# Nanobody mutations at the surface of an IS200-like transposase domain

An arginine projects from one helix of the target, a bacterial transposase IS200-like domain-containing protein, beside a surface of strands and further helices. The binder is a nanobody whose CDR loops cover this site. All structures and binding effects described here are computed, not measured.

Target sequence: MSHTYAQNMIHVVFSTKDRRKSISLEFQPKMWAYSAAICKKQGIFVHAVGGMEDHVHFLIQVPPTMALAKAVLAIKSNSSRWANEEGHTFAWQQGCAPFSVSASIVPAVVRYIRDQKAHHRKMSFDEEFLVLLKKHGIEFDPNFVFG

Starting nanobody: QVQLQESGGGLVQAGGSLRLSCAASGGTSRLNYMAWFRQAPGKAREFAAGIDRIDGEPDYEDSVKGRFTISRDNAKNTMYLQMNSLKPEDTAVYYCAAAHFVGDKGDYPPENFDYWGKGTQVTVSS

This is the structural model for those sequences.
């Protein structure tokens, strides 16, 4: 550990179960803040959190000693539990899409995350997700990408 | 421990200008968003203007757009609010606030902010 010099910047995207609009506009700030607090407790540094009624984006810095899957699981499981405790019928869709981010594009990713409402006036989450997969060179089967 | 110190408040005639400063100290490298909130007598504390550290994009409440300009000097860890064309309704205590993360544009609830200054009084006389 003393000889590891890493900055693991990850843009993570995941949706509500069946892309249901389960995160109302009024609930979103509470969900984003709670999710950021989960990250803080786990040693995960959050640069940005934003999204829509049916999905969320994070830009996080994951400690080099922490598995990415562990970081995402902590966010999803704790936020889902909390949402249900607050009286919402809530579940995340199984899976997630983590994308590595170079330091040089962090400002662009932060802007993209903060501007989700404007972005989705014309584009659905499904369309956005396919664009992200293509942009990051990730192969996918169109018949199963949303399963 | 992060600490925020406001300065630049005072009494000014309507139509006048003031410049507020907020100096941040103590572990400031992870303060990705800073903002000014204001609290008029008998009212809730409300967002006025904010700025992210990473992209430098400013955000303004509608009532201050075009009159207030927020800026941030990351090297000095200081945020500024230039307030022009001041009106009596701008009278409030102005609070500096800082958050670790950048949230959705247009939604700046006080609970997103981890650190707060003690406030500086701005009084605009008619």
């Amino acid at each position: 550990m003393s000889h590891t010099y890493a900055q693991n910047m990850i843009h993570v995207v995941f949706s509500t179960k069946d892309r249901r609009k389960s995160i109302s506009l009024e609930f979103q700030p509470k969900m984003w803040a709670y999710s950021a607090a989960i990250c803080k407790k786990q040693g995960i540094f959050v640069h940005a959190v934003g999204g829509m009624e049916d999905h969320v984006h994070f830009l996080i810095q994951v400690p080099p000693t922490m598995a990415l899957a562990k970081a995402v699981l902590a966010i999803k499981s704790n936020s889902s539990r909390w949402a249900n405790e607050e009286g919402h019928t809530f579940a995340w869709q199984q899976g997630c899409a983590p994308f590595s981010v170079s330091a040089s594009i962090v400002p662009a990713v932060v802007r993209y995350i903060r501007d989700q409402k404007a972005h989705h006036r014309k584009m659905s989450f499904d369309e956005e997700f396919l664009v992200l997969l293509k942009k990051h060179g990730i192969e996918f089967d169109p018949n199963f990408v949303f399963g | 421990q992060v600490q925020l110190q406001e300065s630049g408040g005072g009494l000014v005639q309507a139509g006048g200008s003031l410049r507020l400063s907020c100096a941040a100290s103590g572990g400031t490298s992870r303060l990705n968003y800073m903002a000014w909130f204001r609290q008029a007598p008998g009212k809730a504390r409300e967002f006025a203007a904010g700025i992210d550290r990473i992209d430098g994009e400013p955000d303004y409440e509608d009532s201050v757009k075009g009159r207030f300009t927020i800026s941030r000097d990351n090297a000095k860890n200081t945020m500024y609010l230039q307030m022009n064309s001041l009106k009596p309704e701008d009278t409030a205590v102005y609070y500096c606030a800082a958050a670790h993360f950048v949230g959705d544009k247009g939604d700046y609830p006080p609970e997103n902010f981890d650190y707060w200054g003690k406030g500086t009084q701005v009084t605009v006389s008619s």

Numbering runs sequentially along each chain, not by an antibody scheme. Each design carries one binder mutation and is compared with the current lead, initially the starting nanobody.

## The Arg114 helix and the CDR1 edge

The first design carries Lys105Arg in CDR3, where the lysine forms a backbone hydrogen bond with target Arg114. The predicted verdict is improved binding, and this design becomes the current lead. The arginine keeps that bond, lies against target Arg114 and Asp115, and forms a salt bridge with Asp115. Reaching this acid probably outweighs the nearby positive charge.

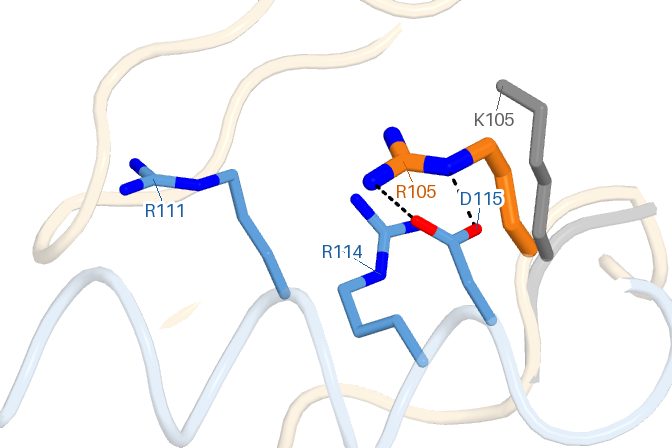
Lys105Arg near target Arg111, Arg114 and Asp115, with the old side chain gray, the new one orange and target residues blue. The close-ups each come from a single predicted structure, whose polar contacts are dashed; a bond that most other predictions lack is treated as absent in the text.

Arg30Lys changes a CDR1 residue that rests on target Phe45. On this prediction, binding would be about the same, so the lead stands. Lysine also rests on the ring, suggesting that either long side chain serves.

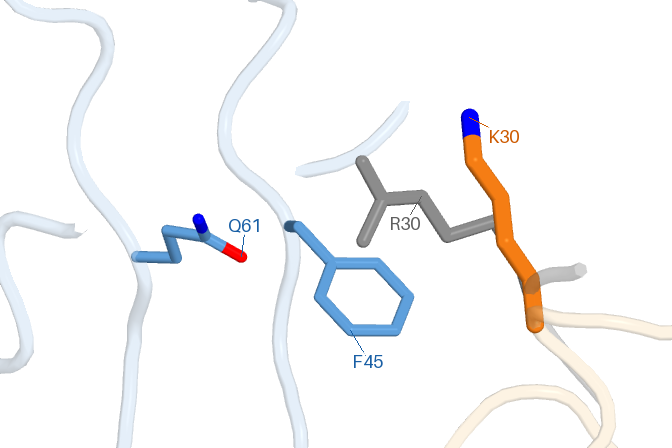
Arg30Lys with target Phe45 and Gln61.

## The center and flank of CDR3

Gly103Arg replaces a glycine whose backbone hydrogen-bonds to target Arg114. Predicted binding is much weaker than in the current lead. The bond disappears, and the arginine only grazes target Pro29, Trp32, Val49 and Arg114. A long, charged side chain apparently fits poorly here.

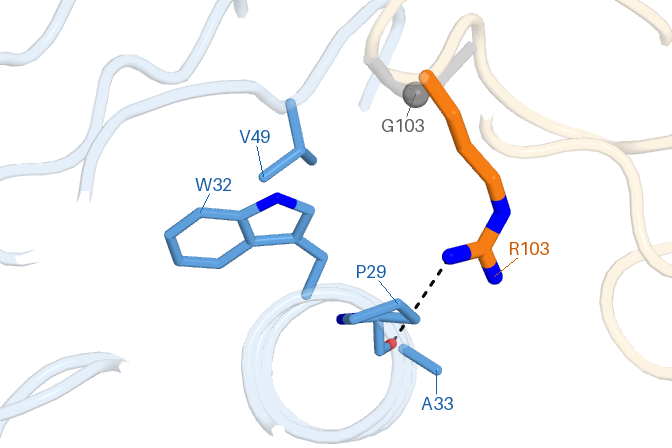
Gly103Arg with target Pro29, Trp32, Ala33 and Val49.

Gly103Pro puts a rigid ring at the same hydrogen-bonding position. Modelled engagement of the target wanes. The bond to target Arg114 survives, but binder Val102 and Asp104 lose their hydrogen bonds to the backbone of target Val49 and Gly51, respectively. Proline may pull the loop out of alignment with the strand.

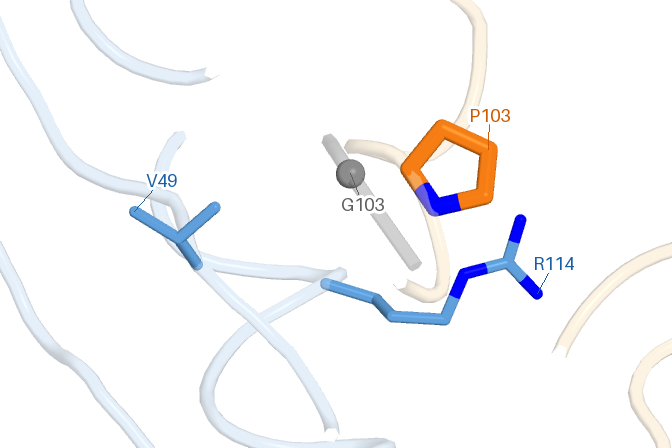
Gly103Pro with target Val49 and Arg114.

Pro109Lys alters a CDR3 residue that sits against target Pro29. The model expects binding to fall. Lysine scarcely reaches Pro29, so the likely cost is the loss of a small nonpolar contact.

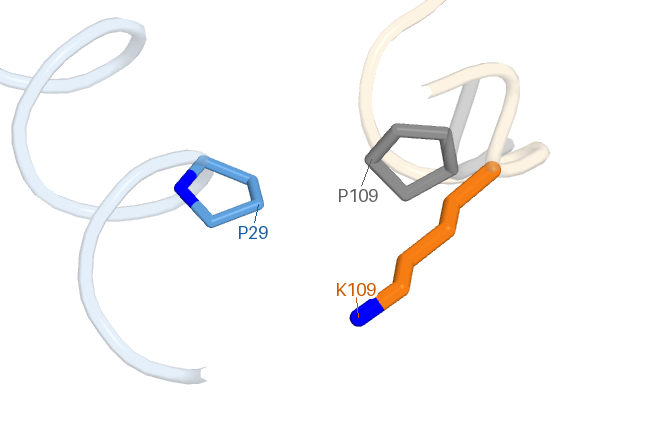
Pro109Lys with target Pro29.

## CDR2 and the Trp32 helix

Asp52Gln removes a CDR2 charge. The aspartate pairs with target Arg114 in the starting design, but in the current lead it only brushes Arg114 and Val110. The computed verdict is better binding, and the mutation is carried forward. Glutamine is equally peripheral. Elsewhere, binder Asn32 gains contact with target His47 and binder Val102 with target Val110, while binder Ile54 and Asp55 lose some packing. These shifts do not clearly explain the gain.

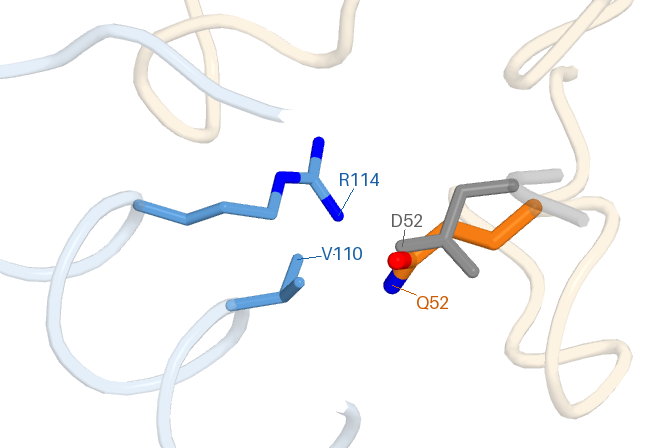
Asp52Gln with target Val110 and Arg114.

Asn112Tyr enlarges a CDR3 residue that makes only glancing contact with target Pro29 and Ala33. This is predicted to make binding stronger, and the design becomes the current lead. Tyrosine lies across target Pro29, Trp32 and Ala33, and binder Asp114 gains a salt bridge with target Lys40. The ring probably covers a nonpolar patch that asparagine leaves exposed.

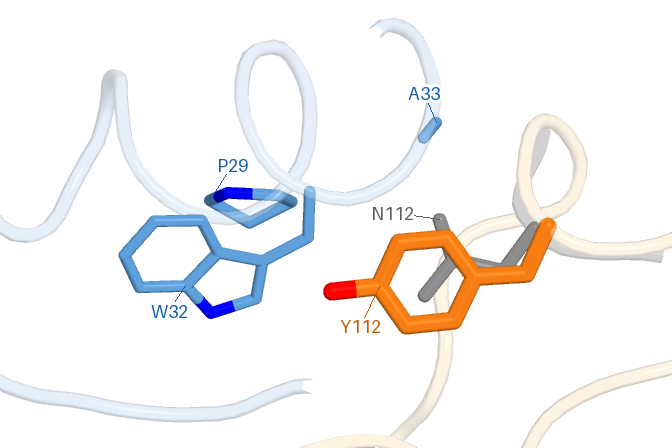
Asn112Tyr with target Pro29, Trp32 and Ala33.

## The strand face and adjoining loops

Phe101Tyr adds a hydroxyl to a CDR3 ring nestled among target Ala36, Val46 and Val49. The prediction calls binding weakened relative to the lead. Tyrosine keeps these neighbors, but binder Tyr112 loses contact with target Ala33, and the salt bridge to target Lys40 breaks. The hydroxyl may be hard to accommodate in this hydrophobic pocket.

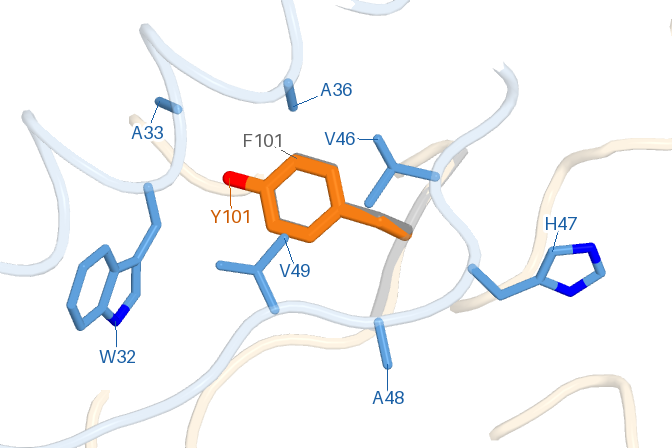
Phe101Tyr with target Trp32, Ala33, Ala36 and Val46 through Val49.

His100Thr shortens a CDR3 residue that leans on target Phe45. Computed engagement persists essentially unchanged, and the mutation is not kept. Threonine only skims target Phe45, Val46 and His47, so the histidine contact seems dispensable.

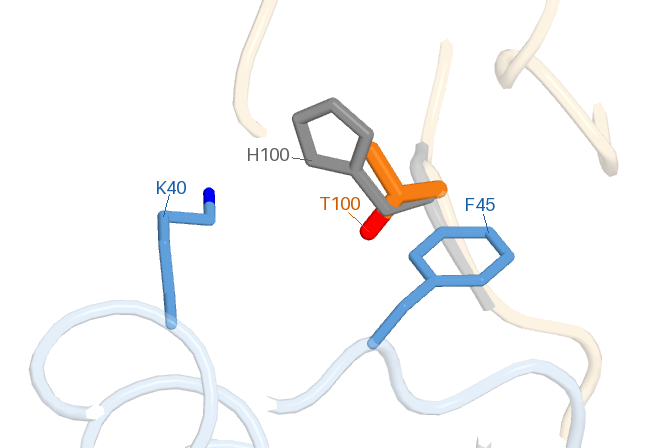
His100Thr with target Lys40 and Phe45.

Gly103Ala adds a methyl group to the glycine, which in this lead only grazes target Val49 and Arg114. The model expects binding to hold, and glycine stays. The alanine backbone hydrogen-bonds to target Arg114, while binder Tyr108 loses its own bond to that residue. The position appears to accept a small side chain, though not arginine's bulk or proline's constraint.

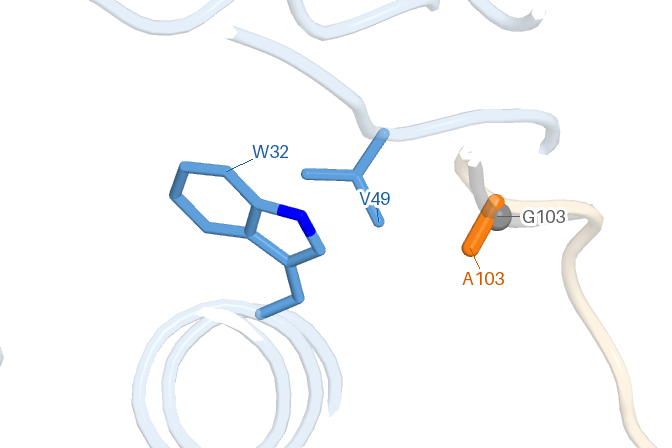
Gly103Ala with target Trp32 and Val49.

Leu31Ile changes a CDR1 residue with no consistent target contact. The predicted verdict is steady binding, leaving the lead in place. Isoleucine also stays clear of the target, which likely explains the indifference.

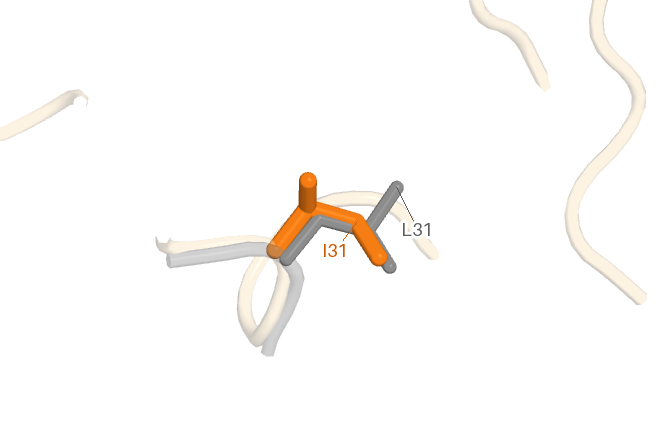
Leu31Ile, with no target residue close enough to be drawn.

## Around Arg114 and Pro107

Arg105Tyr replaces the arginine that bonds to the backbone of target Arg114 and pairs with target Asp115. On this prediction, binding would be far weaker. Tyrosine makes no lasting contact, and binder Tyr108 loses its hydrogen bond to target Arg114. Lysine and arginine both preserve the backbone bond, so a flexible, basic side chain seems to suit this position.

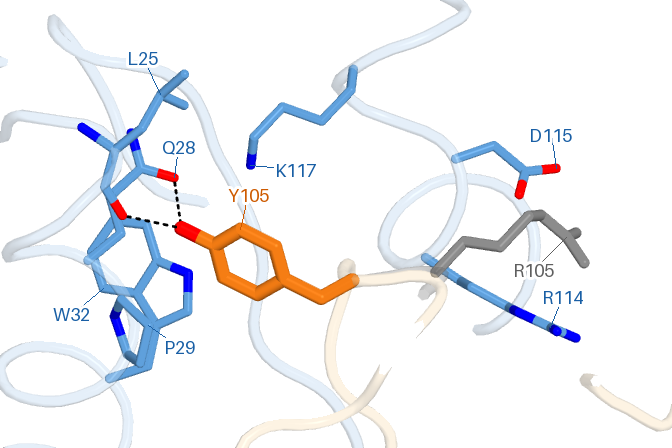
Arg105Tyr with target residues including Trp32, Arg114, Asp115 and Lys117.

Tyr108Asp substitutes an acid for the CDR3 tyrosine that hydrogen-bonds to target Arg114. Binding is computed to weaken against the current lead. Aspartate forms a salt bridge with Arg114, but binder Arg105 loses its backbone bond to the same residue. The new charge pair may come at the expense of the loop's placement.

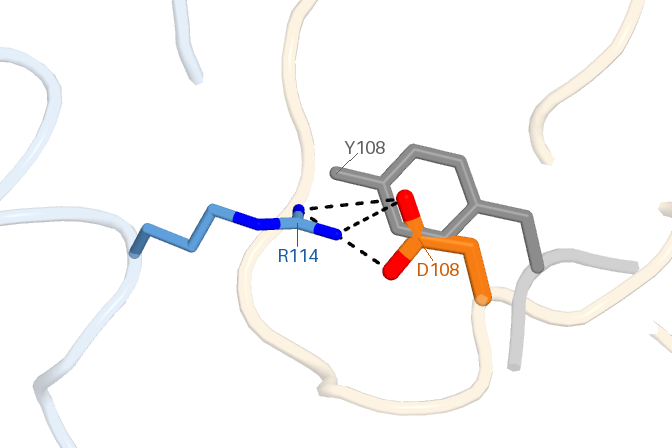
Tyr108Asp with target Arg114.

Ile54Val trims a CDR2 residue in contact with target Pro107. Predicted engagement stays about level, so isoleucine is retained. Valine hardly reaches Pro107, and binder Asp55 loses its salt bridge with target Arg111, while binder Gln52 gains contact with target Arg114 and binder His100 hydrogen-bonds to target Lys40. The losses and gains may cancel.

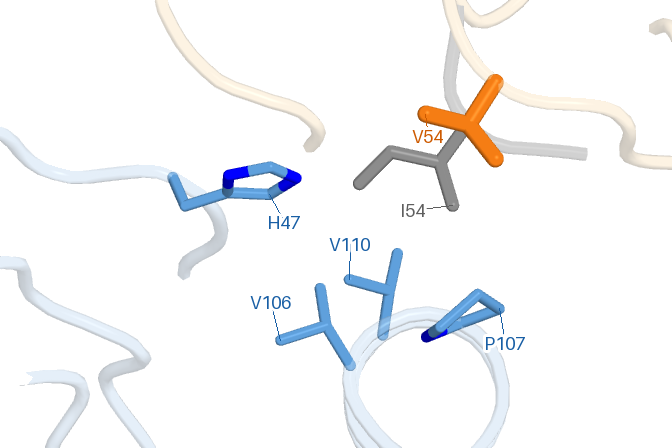
Ile54Val with target His47, Val106, Pro107 and Val110.

## From Pro29 across to Arg114

Pro109Ile exchanges the proline resting on target Pro29 for a branched side chain. The model expects little change in binding, and the lead stands. Isoleucine contacts target Pro29 and Lys30, although binder Tyr112 slips off target Trp32. Unlike lysine, it preserves the Pro29 contact, which suggests that nonpolar packing matters more than the proline ring itself.

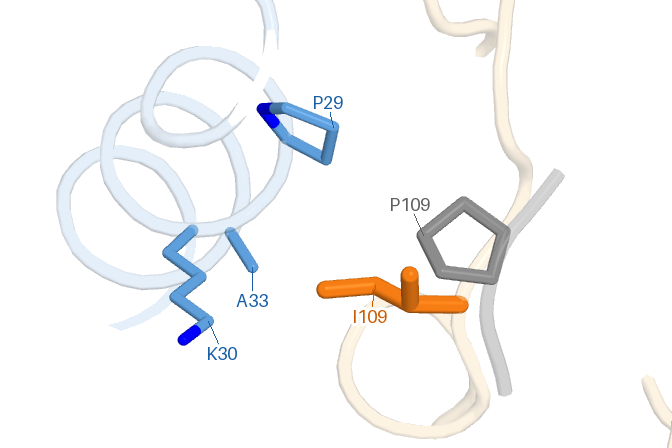
Pro109Ile with target Pro29, Lys30 and Ala33.

Tyr112Pro removes the aromatic ring spanning target Pro29, Trp32 and Ala33. The computed verdict is much worse binding. Proline reaches only Ala33, and binder Tyr108 loses its bond to target Arg114. Like asparagine, proline is probably too small to cover the patch, and it may also distort the loop.

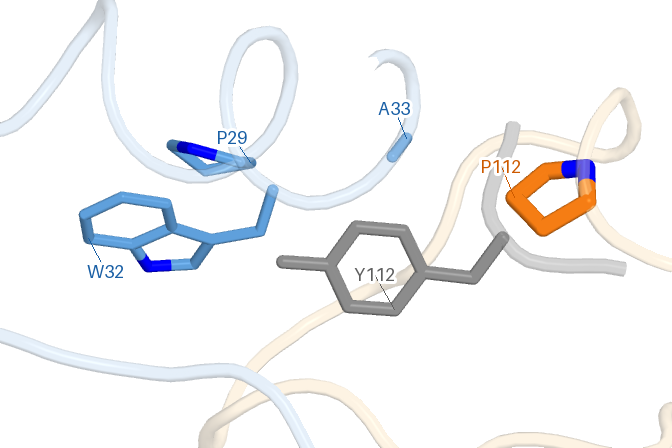
Tyr112Pro with target Pro29, Trp32 and Ala33.

Asp104Tyr replaces a CDR3 aspartate that sits against target Gly50, hydrogen-bonds to target Trp32 and the Gly51 backbone, and pairs with target Lys117. This is predicted to make binding far weaker. Tyrosine lies against target Pro29 and Trp32 but reproduces none of those polar bonds, and binder Arg105 and Tyr108 lose their hydrogen bonds to target Arg114. A compact carboxylate appears to anchor the loop in a way that a ring cannot.

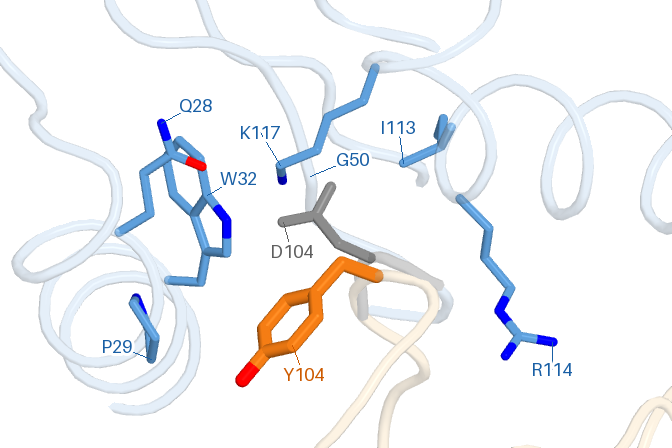
Asp104Tyr with target residues including Pro29, Trp32, Gly50, Arg114 and Lys117.

Tyr108Arg puts a positive charge in place of the tyrosine hydrogen-bonded to target Arg114. The modelled call is weakened binding. The new arginine finds no stable partner, and binder Asp114 loses its salt bridge with target Lys40. Repulsion may contribute, but aspartate also fares worse here, so tyrosine's shape and neutral hydrogen bond probably matter more than charge.

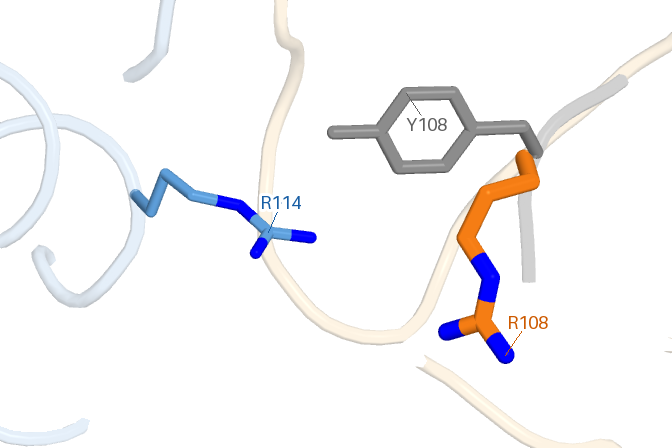
Tyr108Arg with target Arg114.

## The resulting interface

The best design overall is Asp52Gln + Lys105Arg + Asn112Tyr. Its predicted binding is far better than that of the starting nanobody, and its interface is modelled with confidence.

Final nanobody: QVQLQESGGGLVQAGGSLRLSCAASGGTSRLNYMAWFRQAPGKAREFAAGIQRIDGEPDYEDSVKGRFTISRDNAKNTMYLQMNSLKPEDTAVYYCAAAHFVGDRGDYPPEYFDYWGKGTQVTVSS

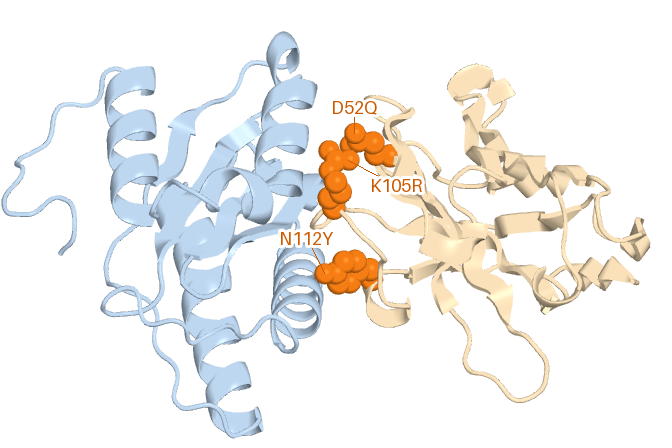
The final complex, with the target pale blue, the binder pale orange and the side chains that differ from the start as orange spheres.

The predictions favor an interface carried mainly by CDR3. Phenylalanine at binder position 101 fills the hydrophobic pocket, and Val102 pairs through its backbone with target His47 and Val49. Position 103 is best kept small. Aspartate at 104 ties together target Trp32, Gly51 and Lys117, arginine at 105 reaches target Asp115, and tyrosine at 108 hydrogen-bonds to target Arg114. The patch around target Pro29 favors a nonpolar residue at binder position 109 and a broad aromatic ring at 112.

Around this core, binder Asp55, Glu57 and Asp59 meet target Arg111 and Arg114, and binder Asp114 meets target Lys40, although neutral glutamine is preferred to aspartate at binder position 52. Binder positions 30, 31, 54 and 100 tolerate the substitutions tried. The predictions disfavor tyrosine at 101, 104 or 105, arginine at 103, proline at 103 or 112, lysine at 109, and either charge at 108.